Researcher: The target is a CENP-V/GFA domain-containing protein from Coleophoma.

Target sequence: MSSAKAITGSCLCGSVKYVVNGDPVMQVLCHCITCKKASGSTFMANTLYKSDQIKITAGEASIKKYTDTTPSSGAVAHRSFCTECGSPLFITNSNHPENTAVTRGSVDQEPDAAAWAPQMEFYCKRRDAWLGDAAGADPEKRFPELF

Starting nanobody, numbered sequentially: QVQLVESGGGLVQAGDSLRLSCAASGRIDSIYPIAWFRQAPGKEREFVAAIYWSSGHTYYADSVRGRFTISKDNAKNTVNLRMNSLKSEDTAIYYCAALVSRKRTKGGTRDFKVYWGQGTQVTVSS

Structure prediction before any mutation:
């Protein structure tokens, strides 16, 4: 089996399980305020997939979406999380229903075994200084806000 | 493999309108979005507006929302930025940029490249 094409993920308590098939669209870090709050971290690491690459294999009833209408563009962000343990799992945007971001932290495979690296960073005006220049995406792909 | 050429910059007065154009050529079928950025002297480059090539969805920085409109012309492979109600703080070099998604052969991880145009100066005088 290809180690680069199929991954599995789960929430902290294990109630929700999913599988992702195929190559990602994009691997990103986001430093925006809502990603920081949703993750409880200084950034959120996400892998963007086409929505049809993701299959919930257990615990779909334990998934709840928080609907964020903050964007003035009219876009609606949906943040899916496990109701039992709070683990953030998926993010979608109403303007791009064909894509779903999967939280890197919910992936079961070990980081050292994976070739995962961020290709881009968004909202770098909020990037914590301690991260320095050597960590993250190439500097040319670090954007102050969006692309 | 993707070339971007901006045009339409110039000197205008506050309150005026201006239209920037970005002509895309080369492997344009692999473009994900095209965006406008701007950089004023002594400041960081900032996002202005983006349009997703296939879907047509648009995004705007808060500072320009309601005043600027990004649109595309598929027949000419151009992206336009109509700038209304210009202010002195809009003075900047405006850059067109394209994010190009390329699949690696044999099902590998996607690759991305950012192409930048040369920039066009917009100066808004009081």
């Amino acid at each position: 089996m290809s180690s680069a094409k199929a991954i599995t993920g789960s929430c902290l308590c294990g109630s929700v399980k999913y599988v992702v098939n195929g190559d990602p669209v994009m691997q990103v870090l986001c430093h925006c305020i809502t990603c920081k709050k949703a993750s409880g971290s200084t950034f959120m690491a996400n892998t963007l997939y086409k929505s049809d690459q993701i299959k919930i294999t257990a615990g779909e009833a334990s998934i709840k979406k928080y609907t964020d209408t903050t964007p003035s563009s009219g876009a609606v962000a949906h943040r899916s999380f496990c109701t039992e343990c709070g683990s953030p799992l998926f993010i979608t945007n109403s303007n791009h229903p064909e894509n779903t971001a999967v939280t890197r932290g919910s992936v079961d495979q070990e980081p050292d075994a994976a070739a995962w690296a961020p290709q881009m960073e968004f909202y770098c005006k909020r990037r914590d200084a301690w991260l320095g220049d050597a960590a993250g995406a190439d500097p040319e792909k670090r954007f102050p806000e969006l692309f | 493999q993707v070339q971007l050429v901006e045009s339409g910059g110039g000197l205008v007065q506050a309150g005026d309108s201006l239209r920037l154009s970005c002509a895309a050529s080369g492997r344009i079928d692999s473009i994900y979005p095209i965006a406008w950025f701007r950089q004023a002297p002594g400041k960081e480059r900032e996002f202005v507006a983006a349009i997703y090539w296939s879907s047509g969805h648009t995004y705007y920085a808060d500072s320009v929302r309601g005043r600027f409109t990004i649109s595309k012309d598929n027949a000419k492979n151009t992206v336009n930025l109509r700038m209304n109600s210009l202010k002195s703080e809009d003075t900047a070099i405006y850059y067109c940029a394209a994010l190009v998604s390329r699949k690696r052969t044999k099902g590998g991880t996607r690759d991305f490249k950012v192409y930048w145009g040369q920039g066009t100066q917009v100066t808004v005088s009081s």

Modeller: All structures and binding outcomes here are computed rather than measured.

Researcher: What does G107R do in the binder's CDR3?

Modeller: It is predicted to leave binding about the same. The glycine has no steady contact, while arginine reaches the target's A115 and forms a salt bridge with its D112. An exposed charge pair may gain little over contact with water. The starting design stays.

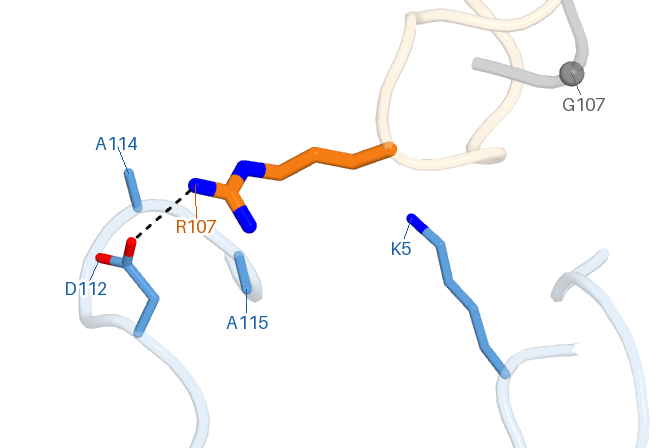
G107R near target K5, D112, A114 and A115, with the old binder overlaid on the new pose, the old side chain gray, the new one orange and target residues blue. Only one of the repeated predictions is pictured each time, with dashes for its possible hydrogen bonds; the text goes by what most predictions agree on, which may be fewer bonds.

Researcher: And R110Q, in the same loop?

Modeller: Little change in binding is expected. Glutamine gives up arginine's contact with target V25 but keeps the backbone hydrogen bond to target Q119, which needs no particular side chain. The swap is not kept.

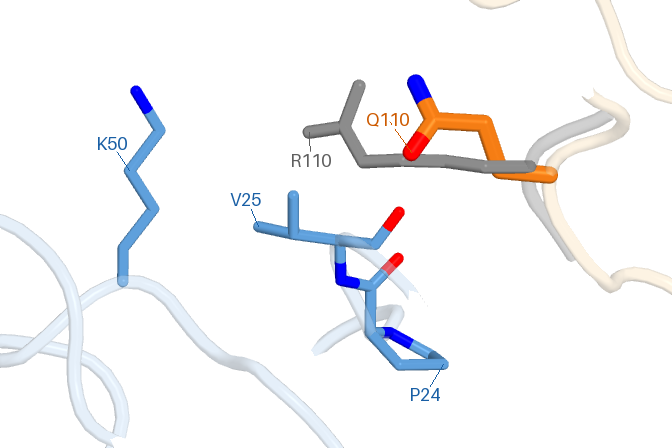
R110Q with target P24, V25 and K50.

Researcher: How about L99I in CDR3?

Modeller: That is predicted to impair binding, so leucine stays. It rests against the target's M120 and F147, whereas the isoleucine mutant cannot be placed reliably on the target. Branching nearer the backbone may fit this hydrophobic spot poorly, but that is only an inference.

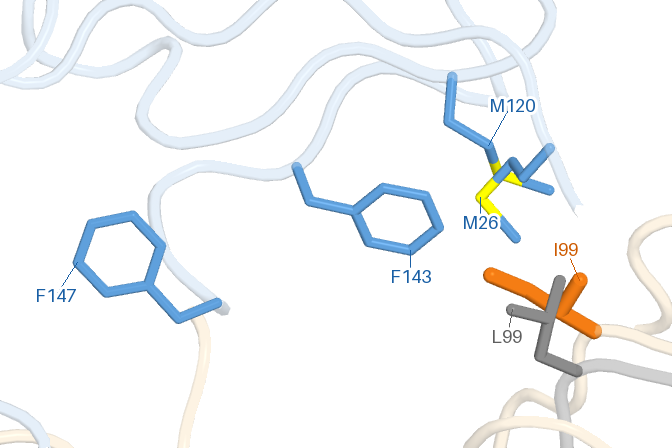
L99I with target M26, M120, F143 and F147.

Researcher: What happens with T109L, also in CDR3?

Modeller: It is expected to help. Threonine only grazes the target's Q27 and Q119, while leucine settles against both, probably because its longer nonpolar side chain can cover their carbon stems. This mutant becomes the best design so far.

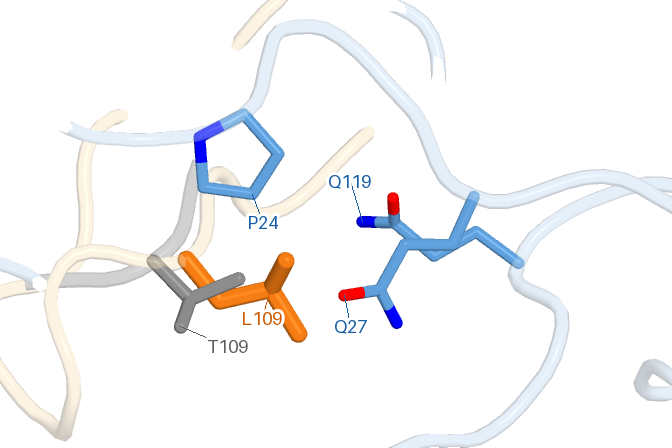
T109L with target P24, Q27 and Q119.

Researcher: With that in place, what about Y52L in CDR2?

Modeller: It is expected to hurt badly. Tyrosine lies against target H96, and with leucine there is no trustworthy pose to inspect. A shorter, branched side chain may be unable to cover the histidine ring. Tyrosine remains.

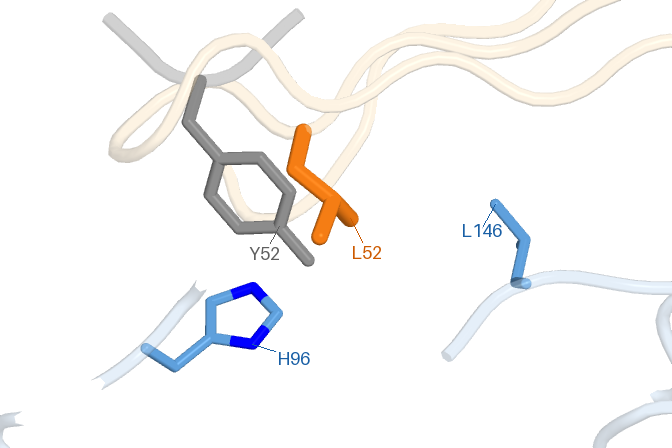
Y52L with target H96 and L146.

Researcher: What does F112W do in CDR3?

Modeller: The swap is predicted to improve binding. Phenylalanine contacts the target's M26, Q119 and M120. Tryptophan trades Q119 for V25 and adds a hydrogen bond to the V25 backbone, while its own backbone still bonds to target K141. A larger ring with an NH donor seems to suit this hydrophobic patch and its polar edge. The best design so far is now T109L/F112W.

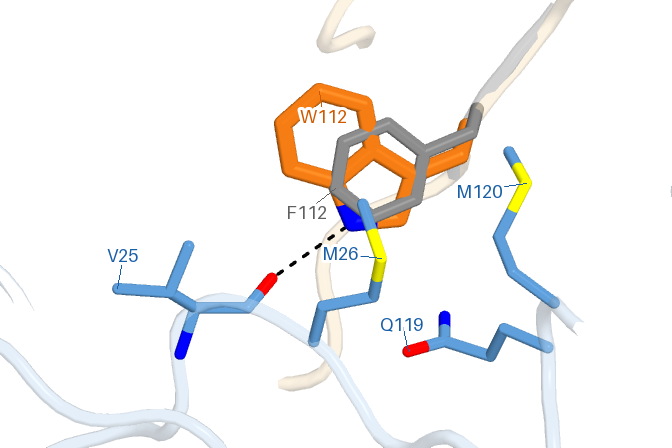
F112W with target V25, M26, Q119 and M120.

Researcher: And P33S in CDR1?

Modeller: This is expected to help, and it joins T109L/F112W. Proline and serine both touch target F147, so the local contact doesn't explain the gain. Elsewhere, binder Y32 meets target M26 and binder R104 hydrogen-bonds to the backbone of target P24, though other contacts drop away. Removing proline's constraint may let the loops settle differently.

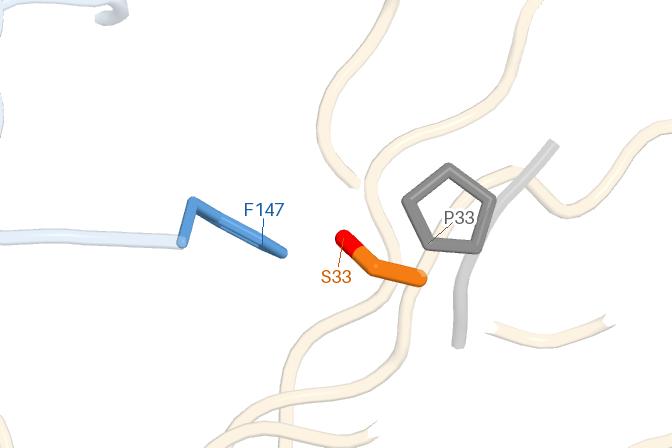
P33S with target F147.

Researcher: What about K106T in CDR3?

Modeller: Predicted binding hardly moves. Neither lysine nor threonine holds a steady contact with the target, so the charge seems dispensable. The swap is left out.

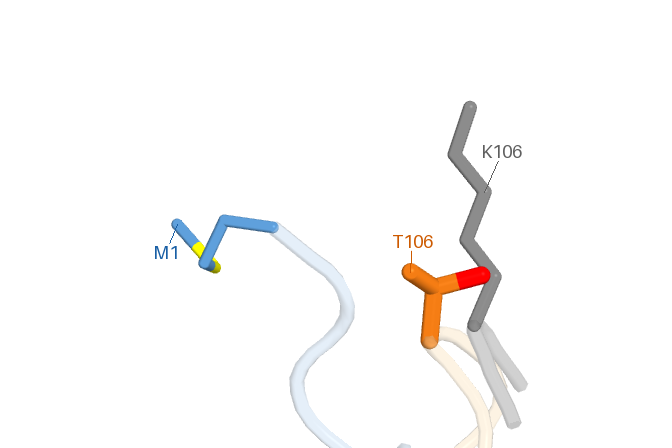
K106T with target M1.

Researcher: How does Y32G fare in CDR1?

Modeller: It is predicted to impair binding severely and is dropped. Tyrosine covers target M26, and glycine has no side chain to replace it. Binder F47 also loses the target's E145 and L146, suggesting that the bare, more flexible loop unsettles the wider interface.

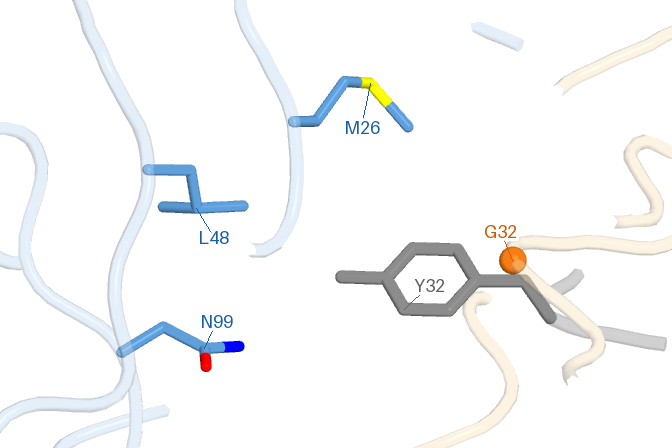
Y32G with target M26, L48 and N99.

Researcher: And R104S in CDR3?

Modeller: No real change in binding is expected. Arginine touches target D23 and hydrogen-bonds to the P24 backbone, while serine makes no lasting contact. Those interactions apparently contribute little, and the best design so far stands.

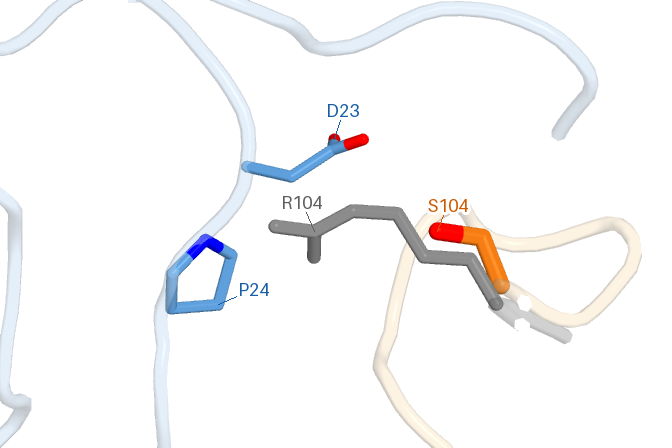
R104S with target D23 and P24.

Researcher: Back in CDR2, what does Y52R do?

Modeller: Binding is predicted to hold steady. Like tyrosine, arginine lies against target H96, and it adds a hydrogen bond to the backbone of target F147, while binder Y59 loses its bond to target N95. Its reach and flat end may stand in for the ring in a way leucine cannot. Tyrosine is retained.

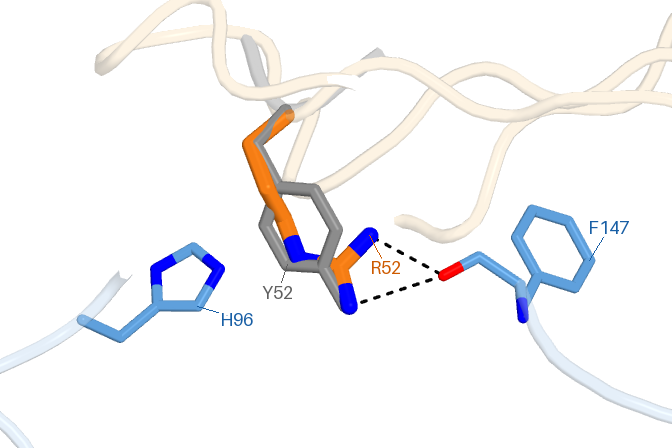
Y52R with target H96 and F147.

Researcher: What about A35N in CDR1?

Modeller: That is expected to hurt a great deal. Both residues touch target F147, but asparagine puts a larger, polar group against the ring, probably with too little room. Binder F47 loses target L146, and binder H57 loses target H96. Alanine stays.

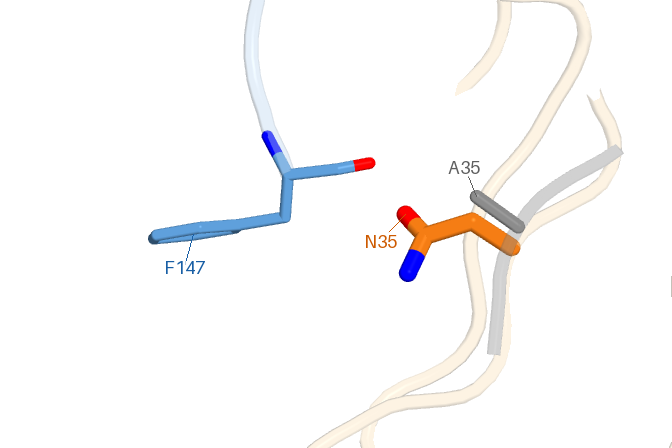
A35N with target F147.

Researcher: What if the charge is reversed with K106D?

Modeller: Predicted binding is much the same. Lysine has no steady partner, and aspartate only brushes target S2. Binder G108 gains a backbone hydrogen bond to target D23 as binder R104 lets go of D23 and P24. Position 106 seems indifferent to charge, and the swap is not adopted.

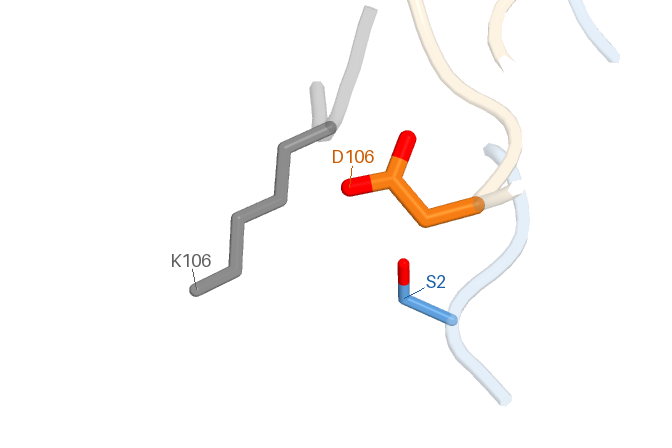
K106D with target S2, the old binder overlaid on the new pose.

Researcher: And Y52W?

Modeller: It is expected neither to help nor to hurt. Tryptophan keeps tyrosine's contact with target H96, and binder A50 now touches target F147. Taken with the other swaps here, this suggests that H96 favors a long side chain with a flat face. The design keeps tyrosine.

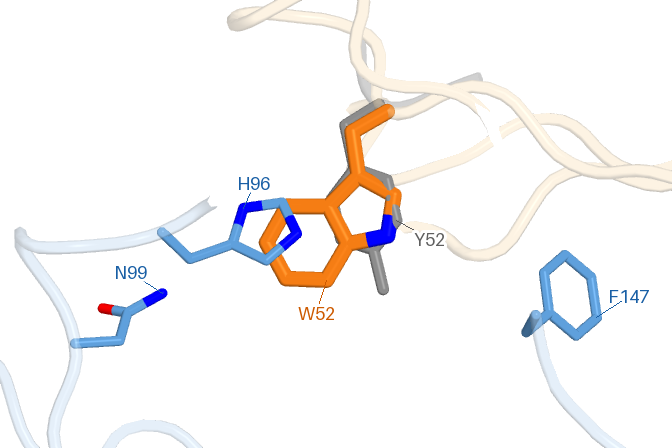
Y52W with target H96, N99 and F147.

Researcher: What does V114F do in CDR3?

Modeller: It is predicted to impair binding sharply, so valine stays. Valine sits against the target's F143 and F147, and phenylalanine additionally reaches M120 and K141. However, binder H57 and Y59 lose their hydrogen bonds to target N95. The bulky ring may wedge the partners out of alignment.

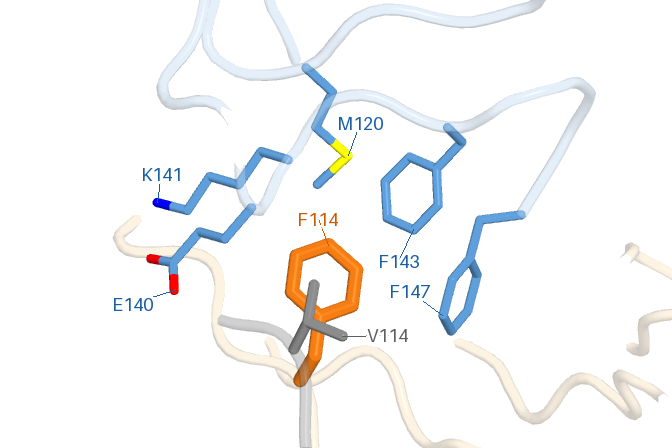
V114F with target M120, E140, K141, F143 and F147.

Researcher: How about G108V in the same loop?

Modeller: The prediction is for essentially unchanged binding. Glycine skims the target's D23 and P24, while valine contacts S3, A4 and D23. This largely polar edge probably offers valine little to bury, and the swap is not carried forward.

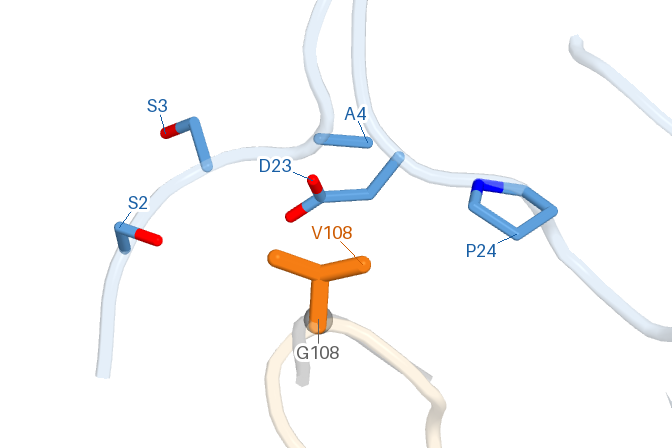
G108V with target S2, S3, A4, D23 and P24.

Researcher: And G107T next door?

Modeller: It is expected to make little difference. Glycine lightly touches target S3, and threonine just brushes M1. Neither gets much purchase on the target's N-terminus, and glycine remains.

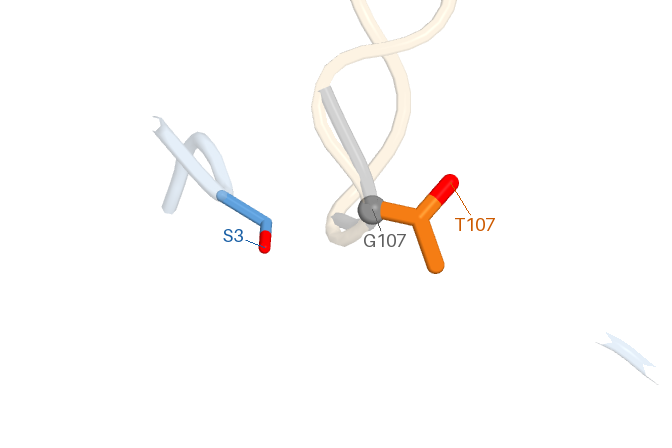
G107T with target S3.

Researcher: What about R104K?

Modeller: Binding is predicted to stay about level. Lysine forms a salt bridge with target D23 but lacks arginine's hydrogen bond to the P24 backbone. Since serine also does about as well, this position seems to matter little. Arginine stays.

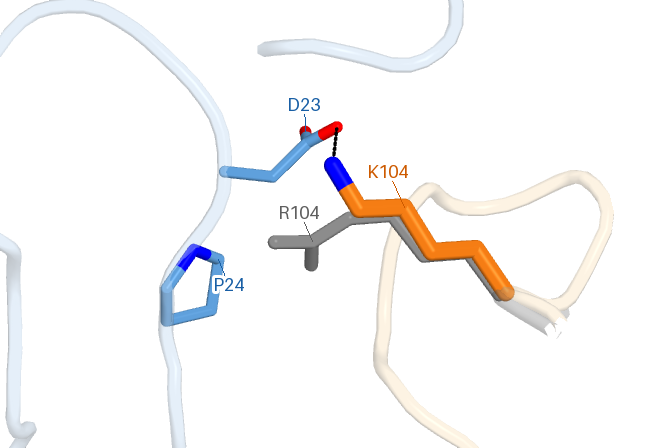
R104K with target D23 and P24.

Researcher: Which design is best overall?

Modeller: P33S/T109L/F112W, which is predicted to bind far better than the starting nanobody, with a confidently modelled interface.

Final sequence: QVQLVESGGGLVQAGDSLRLSCAASGRIDSIYSIAWFRQAPGKEREFVAAIYWSSGHTYYADSVRGRFTISKDNAKNTVNLRMNSLKSEDTAIYYCAALVSRKRTKGGLRDWKVYWGQGTQVTVSS

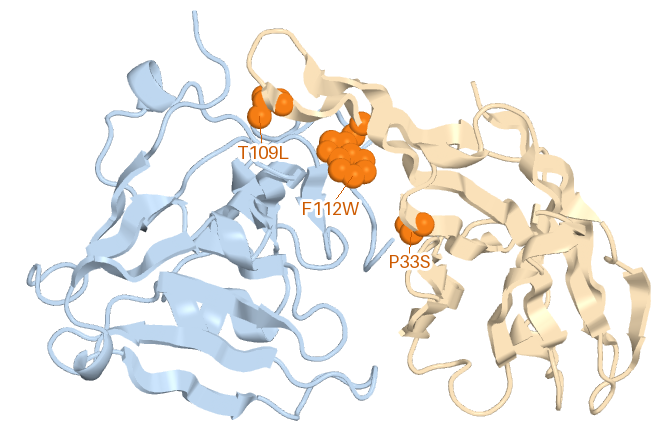
The final complex, with the target pale blue, the binder pale orange and side chains that differ from the start as orange spheres.

Researcher: What does this target want from a binder?

Modeller: The predictions favor a close fit around the target's C-terminal F147, which is surrounded by binder S33, A35, F37, A97, L99 and V114. They prefer serine to proline at 33, small alanine at 35, leucine at 99 and compact valine at 114.

At the target's V25, M26 and M120, they favor tryptophan at binder position 112, combining a broad ring with a hydrogen bond. Tyrosine at 32 also covers M26, and leucine at 109 lies against target P24 and Q27. Target H96 suits tyrosine, tryptophan or arginine at binder position 52. Binder H57 and Y59 supply hydrogen bonds around target N95 and H96, though neither is swapped here.

The predictions argue against extra bulk or altered branching beside F147, glycine at 32 and leucine at 52. They show little reward for the swaps at binder positions 104, 106 to 108 and 110, even those that add a salt bridge.